Side-chain preferences of a minibinder against an Immunity MXAN-0049 domain protein

The binder covers a helix and a neighbouring strand near the C-terminus of its target, an Immunity MXAN-0049 protein domain-containing protein from Bacillales. The helix presents leucines, a glutamate and adjacent arginines, while the strand offers backbone groups for hydrogen bonding.

The target sequence, possibly one domain of the full protein: MRDYYLLADDGRMAQKVVPSGLGLQKENTFDQLPPISVLEVNTDGAQAYTDWLEKPLPMISERMKTITAKYNPSIQWKRVDLIDSETNLRNVYWAMQVPAVDCLSMQTDFHLNGTVKRLVLDTDKIKAHHFFKVQGILEPYIVVSLDAAESFLRRSLNGFVLQKVEQALRREL

The starting minibinder, 65 residues long: MKPRVWKFQFLKNGKIKTKYFLSAYDDNGNIIQPEFKEITEKEAKEIAKKYGIEIGEDFDKNEFN

All structures and outcomes here come from computation, and none was measured in an experiment. Each mutant is built on the running best, initially the starting design. Mutations are always in the binder, and target residues are labelled as such.

The first mutant is R4K+Y25H+N28R+D58E. R4 forms salt bridges with target D147 and E150, Y25 lies against target L146 and hydrogen bonds to E150, N28 grazes target K164, and D58 pairs with target R154 and R155. The mutant ranks lower than the start and has no reliable bound position. Weaker bonding around target E150 is a possible cause, though no single mutation can be blamed.

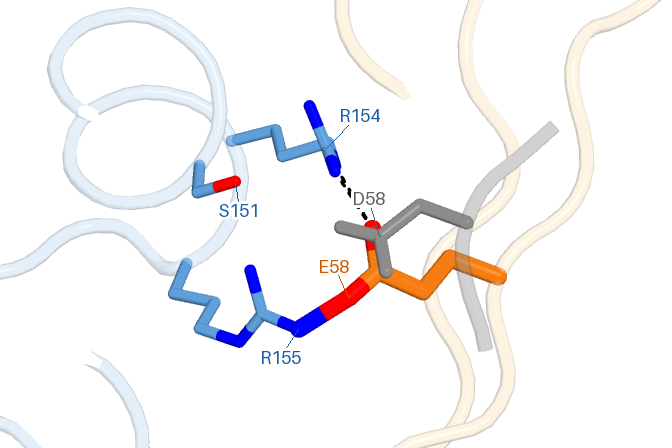
D58E near target S151, R154 and R155, with the old side chain gray, the new one orange and target residues blue. Dashes in these pictures mark polar contacts in a single prediction; some don't hold up in repeat predictions, and the text doesn't count them.

F8R replaces a ring on the binder's first strand that rests against target R154 and R155. Predicted binding is greatly reduced, and the complex cannot be modelled with confidence. An arginine here probably gives up the packing and brings positive charge to an already positive patch.

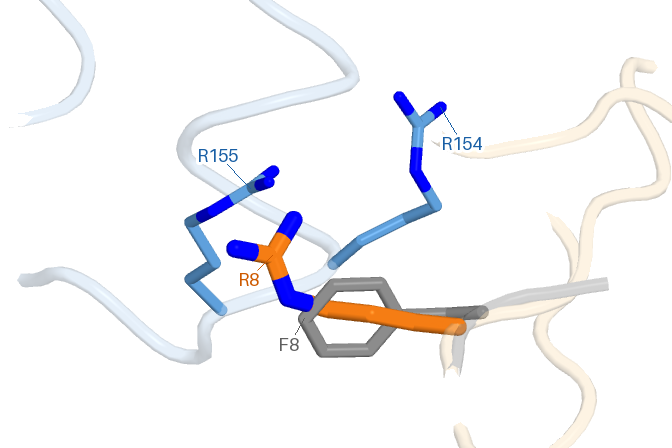
F8R laid onto the earlier design's pose, beside target R154 and R155.

In S23F+N30Q+F36S+D58E, the original S23 hydrogen bonds to target E150 and N30 to the backbone of target K164. F36 covers target E150, L153 and R154, and D58 pairs with the target arginines. This mutant scores above the start and becomes the running best.

F23, on the second strand, now covers the residues that F36 reached from a loop, while S36 bonds to the backbone of target L153. The longer Q30 reaches the backbone of both target L162 and K164, and E58 keeps the salt bridges. A more firmly supported ring and added backbone bonding could each help, but their shares cannot be separated.

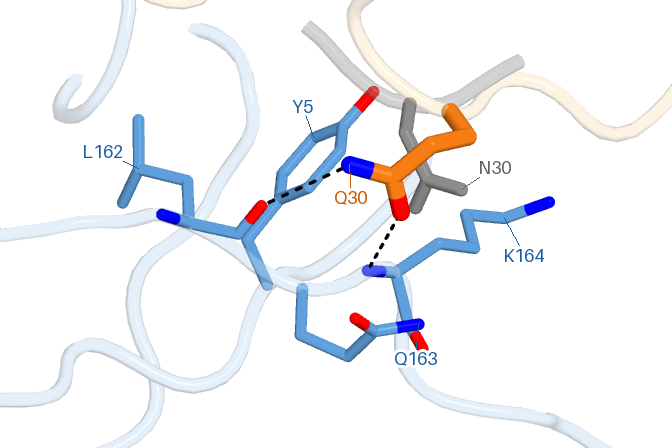
N30Q with target Y5, L162, Q163 and K164.

T18D+F23N changes a second-strand threonine with no lasting target contact, along with the ring now covering target E150, L153 and R154. It ranks far below the running best, with no dependable pose. The likeliest explanation is that a small amide cannot replace the ring's broad packing, although aspartate, a poor strand former, may contribute.

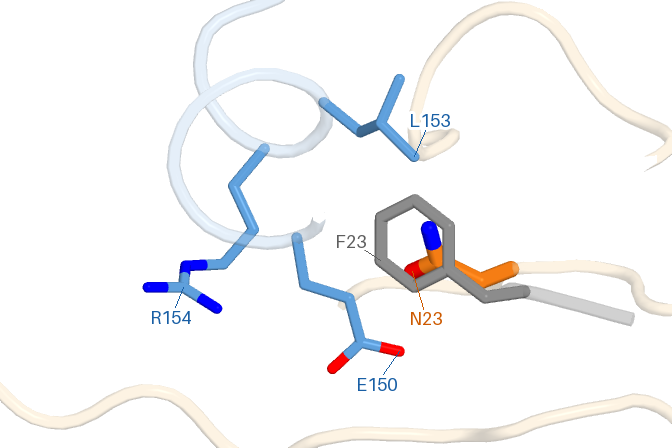
F23N with target E150, L153 and R154.

Y25N shortens the loop tyrosine that touches target L146 and hydrogen bonds to E150. Predicted binding is essentially unchanged, and the mutation is not kept. N25 only brushes target D3 and Y5, binder W6 loses its bond to target E150, and binder Q33 replaces I31 against target L162. The tyrosine seems dispensable despite its contacts, perhaps because the loop adjusts.

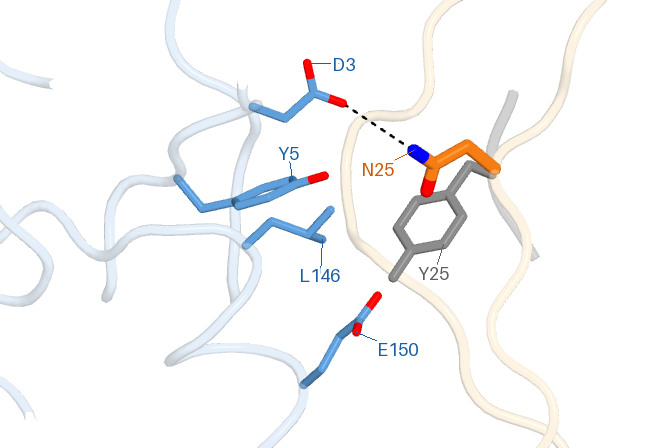
Y25N with target D3, Y5, L146 and E150.

Next is E35G+S36D+E58G+D60S. E35 pairs with target R12, S36 bonds to the backbone of target L153, E58 pairs with target R154 and R155, and D60 also engages R155. The combination is predicted to diminish binding sharply, and it yields no trustworthy complex. Stripping away the acidic partners of these arginines is the probable cost, and the new D36 evidently does not cover it.

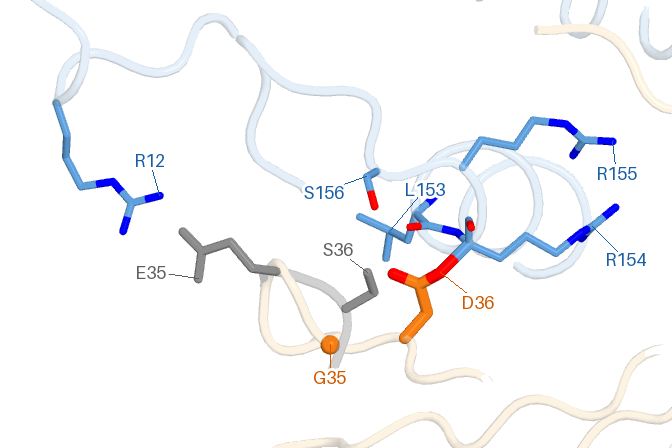
S36D and E35G with target R12, L153, R154, R155 and S156.

R4T+P34H+E58D+F64L alters R4, which lies on target L146 and pairs with E150, and P34, which has no regular partner. It also shortens E58 beside the target arginines and replaces F64 on target R155. The result ranks lower. D58 keeps the salt bridges, but T4 offers target E150 only a hydrogen bond, and neither H34 nor L64 holds a contact. The lost charge pair and ring may outweigh new bonds from binder Q33 to the target backbone.

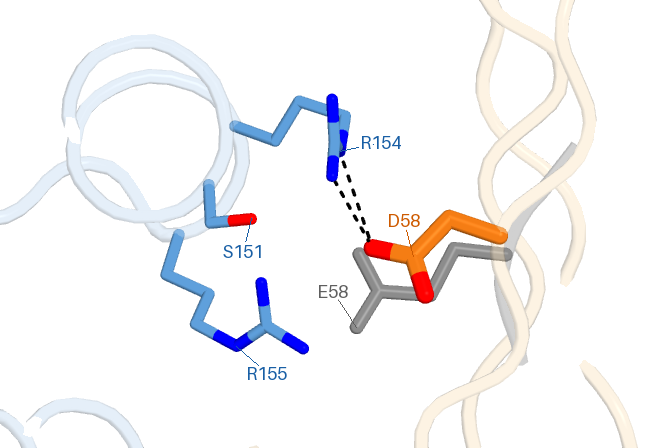
E58D with target S151, R154 and R155.

R4K+F8L+F21E+Q30F changes the arginine paired with target E150, the F8 and F21 rings on the target arginines, and the glutamine bonded to the target strand. It scores far below the running best, and its placement is uncertain. Less aromatic cover could explain this, as could a phenylalanine side chain at 30 that cannot make the backbone hydrogen bonds.

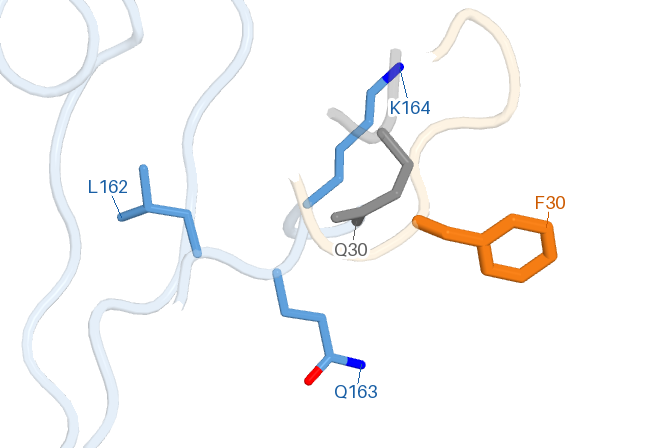
Q30F with target L162, Q163 and K164.

In R4N+F8W+E35K+D60E, the outgoing R4, E35 and D60 form salt bridges with target E150, R12 and R155 respectively, and F8 sits on target R154 and R155. Predicted binding falls steeply, leaving no credible pose. K35 may repel target R12, N4 has no charge to pair, and the larger residues at 8 and 60 may fit poorly.

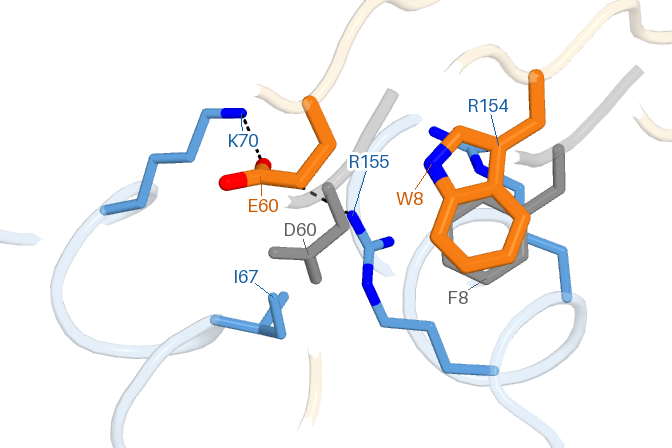
D60E and F8W with target I67, K70, R154 and R155.

N28Q+Q30M lies in the loop facing the target strand, where the backbone of N28 bonds to target K164 and Q30 bonds to the backbone of target L162 and K164. The pair ranks lower. Q28 keeps its bond, whereas M30 simply rests against target Q163 and K164. This suggests that nonpolar contact is a poor substitute for the glutamine's hydrogen bonds.

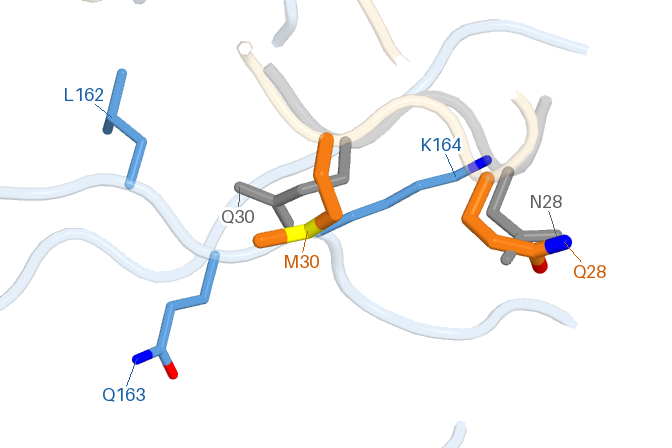
Q30M and N28Q with target L162, Q163 and K164.

Q30M+D60E replaces the same glutamine and lengthens the aspartate paired with target R155. Here predicted binding is greatly reduced, and no convincing pose emerges. Since Q30M did less harm alongside N28Q, position 60 may be sensitive to length even when its charge is preserved.

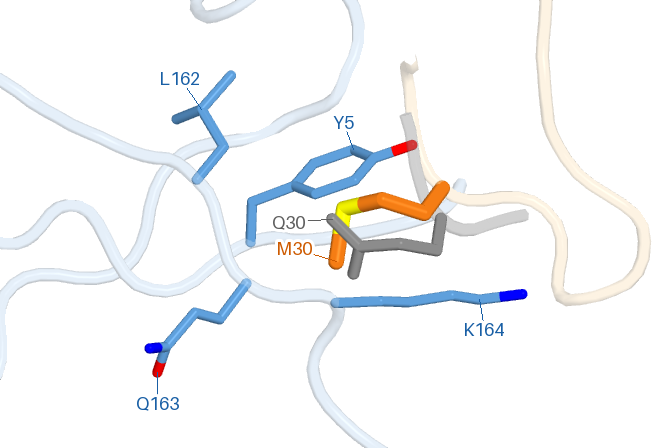
Q30M with target Y5, L162, Q163 and K164.

R4L+W6Y+Y25K+P34F changes R4, W6 and Y25, all bonded to target E150, plus a proline without a steady contact. W6 also leans on target R154. The mutant ranks far lower and cannot be placed reliably. Dismantling the polar network around target E150 is a plausible cause, and since Y25N was tolerated, loss of the tyrosine alone is unlikely to account for it.

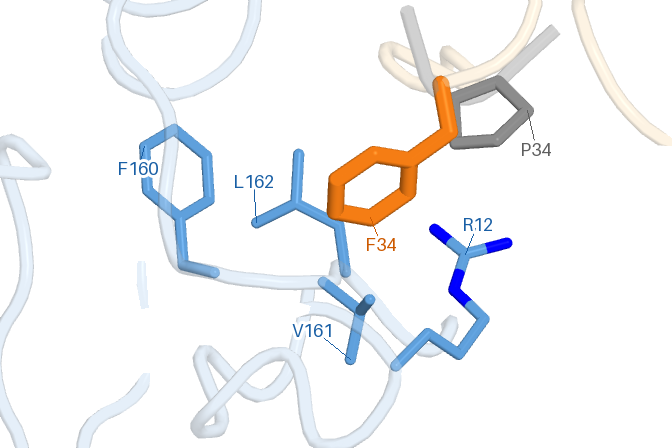
P34F laid onto the earlier design's pose, near target R12, F160, V161 and L162.

F8P+F23M+G29S+E58Q replaces rings that lie on the target helix, a glycine whose backbone bonds to target Y5, and the acid paired with target R154 and R155. It scores far below the running best, with the bound arrangement unresolved. Proline may disrupt the first strand and glutamine cannot form salt bridges, though any of the mutations could contribute.

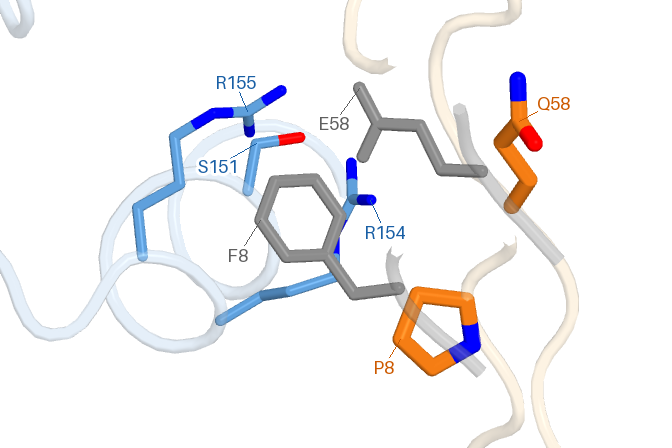
E58Q and F8P with target S151, R154 and R155.

I32L+E46K changes a loop residue and a helix residue, neither in sustained contact with the target. Predicted binding is improved, making this the running best. The new side chains also lack steady partners, while binder I31 and S36 lose their packing on target Y5 and L153 respectively. The contacts do not explain the gain.

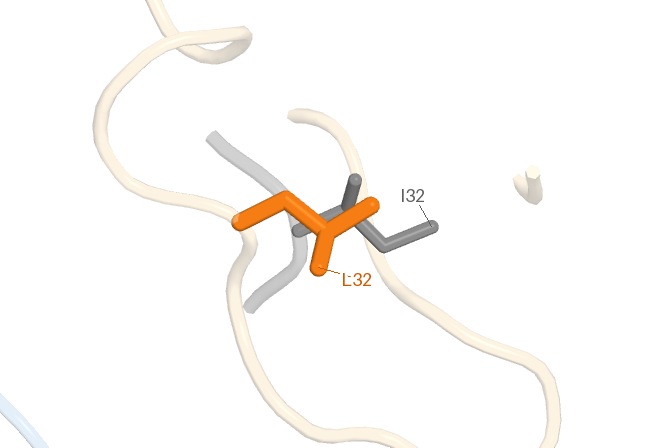
I32L, with no target residue close enough to draw.

Y25W+G29K enlarges the tyrosine on target L146 and E150 and the glycine bonded to target Y5. It is predicted to diminish binding greatly. W25 spreads over target Y5, L146, A149, E150 and L153, but K29 holds no contact, and binder N28 and Q30 lose their bonds to the target strand. Binder D27 pairs with target K164 but also nears the like-charged target D3. The added bulk seems to rearrange the loop at a cost that wider packing cannot repay.

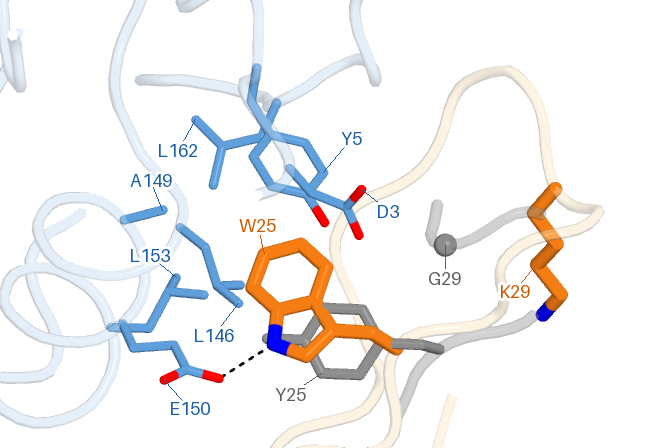
Y25W and G29K with target D3, Y5, L146, A149, E150, L153 and L162.

N62V replaces a loop asparagine that only skims target T66 and K70. The mutant ranks far lower. V62 stays in faint contact with target T66, and the binder shifts on the target. Such light contacts explain little, but a branched valine may distort the loop between binder D60 and F64.

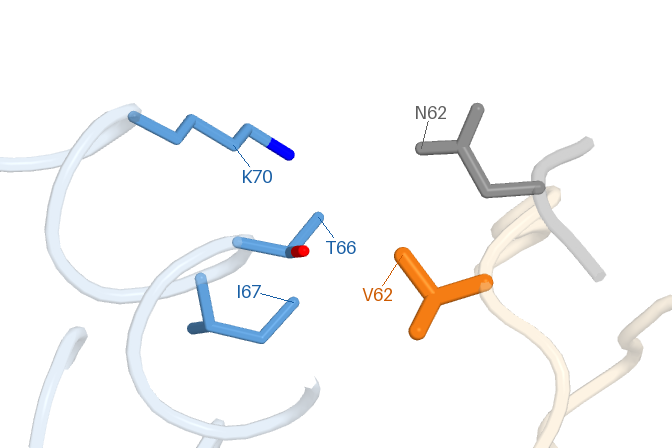
N62V with target T66, I67 and K70.

G56L adds a side chain at a third-strand position with no persistent target contact. It scores above the running best and is kept. L56 has no steady partner either, but binder R4 gains packing on target L146, as does I31 on target Y5. Leucine may stiffen the strand that carries E58 and D60, which would be an indirect benefit.

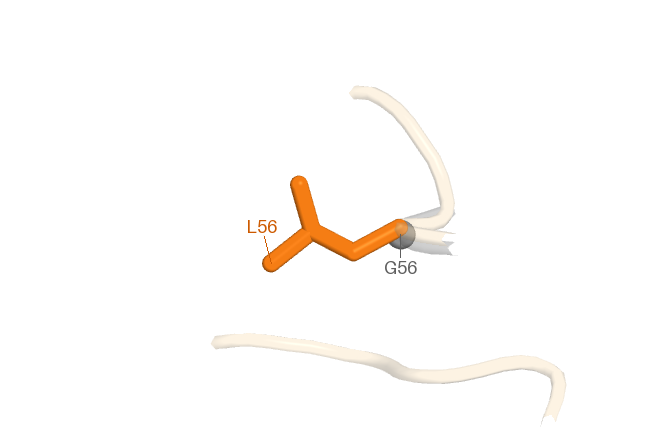
G56L, with no target residue near enough to show.

The overall best design carries S23F+N30Q+I32L+F36S+E46K+G56L+D58E. It ranks far higher than the start, and its interface is predicted with confidence.

Its sequence: MKPRVWKFQFLKNGKIKTKYFLFAYDDNGQILQPESKEITEKEAKKIAKKYGIEILEEFDKNEFN

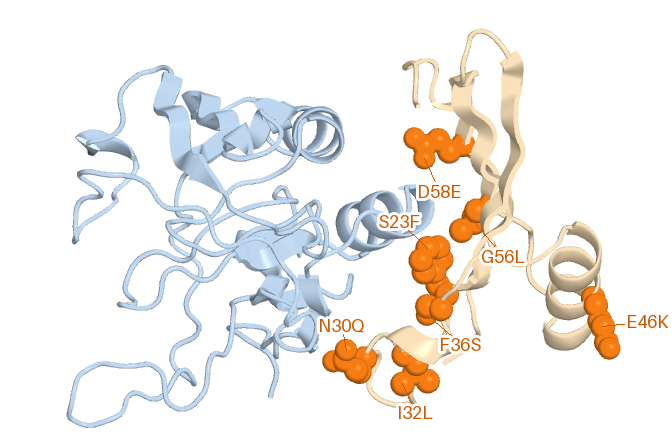
The whole final complex, target pale blue and binder pale orange, with side chains that differ from the start as orange spheres.

Against this target, the predictions favor surrounding its R154 and R155 with both rings and acids. Binder W6, F8, F21, F23 and F64 supply the packing, while E58 and D60 supply the salt bridges, with D60 also reaching target K70 in the final model. Either acid makes the bridges at 58, but aspartate looks safer at 60. Target E150 appears best served by a positive R4 and a hydrogen bond donor at 6, while position 25 tolerates asparagine as well as tyrosine. Along the target strand, the favored loop has glycine at 29, glutamine at 30 to bond with the backbone, and a nonpolar I31 against target Y5 and L162.

The predictions disfavor positive charge at 8 and valine at 62. Less certainly, since these mutations came in combinations, they disfavor a small polar residue at 23, nonpolar residues at 30, added bulk at 25 and 29, and removal of the acids. They also reward some changes outside the direct contacts, namely L56 and the pairing of L32 with K46.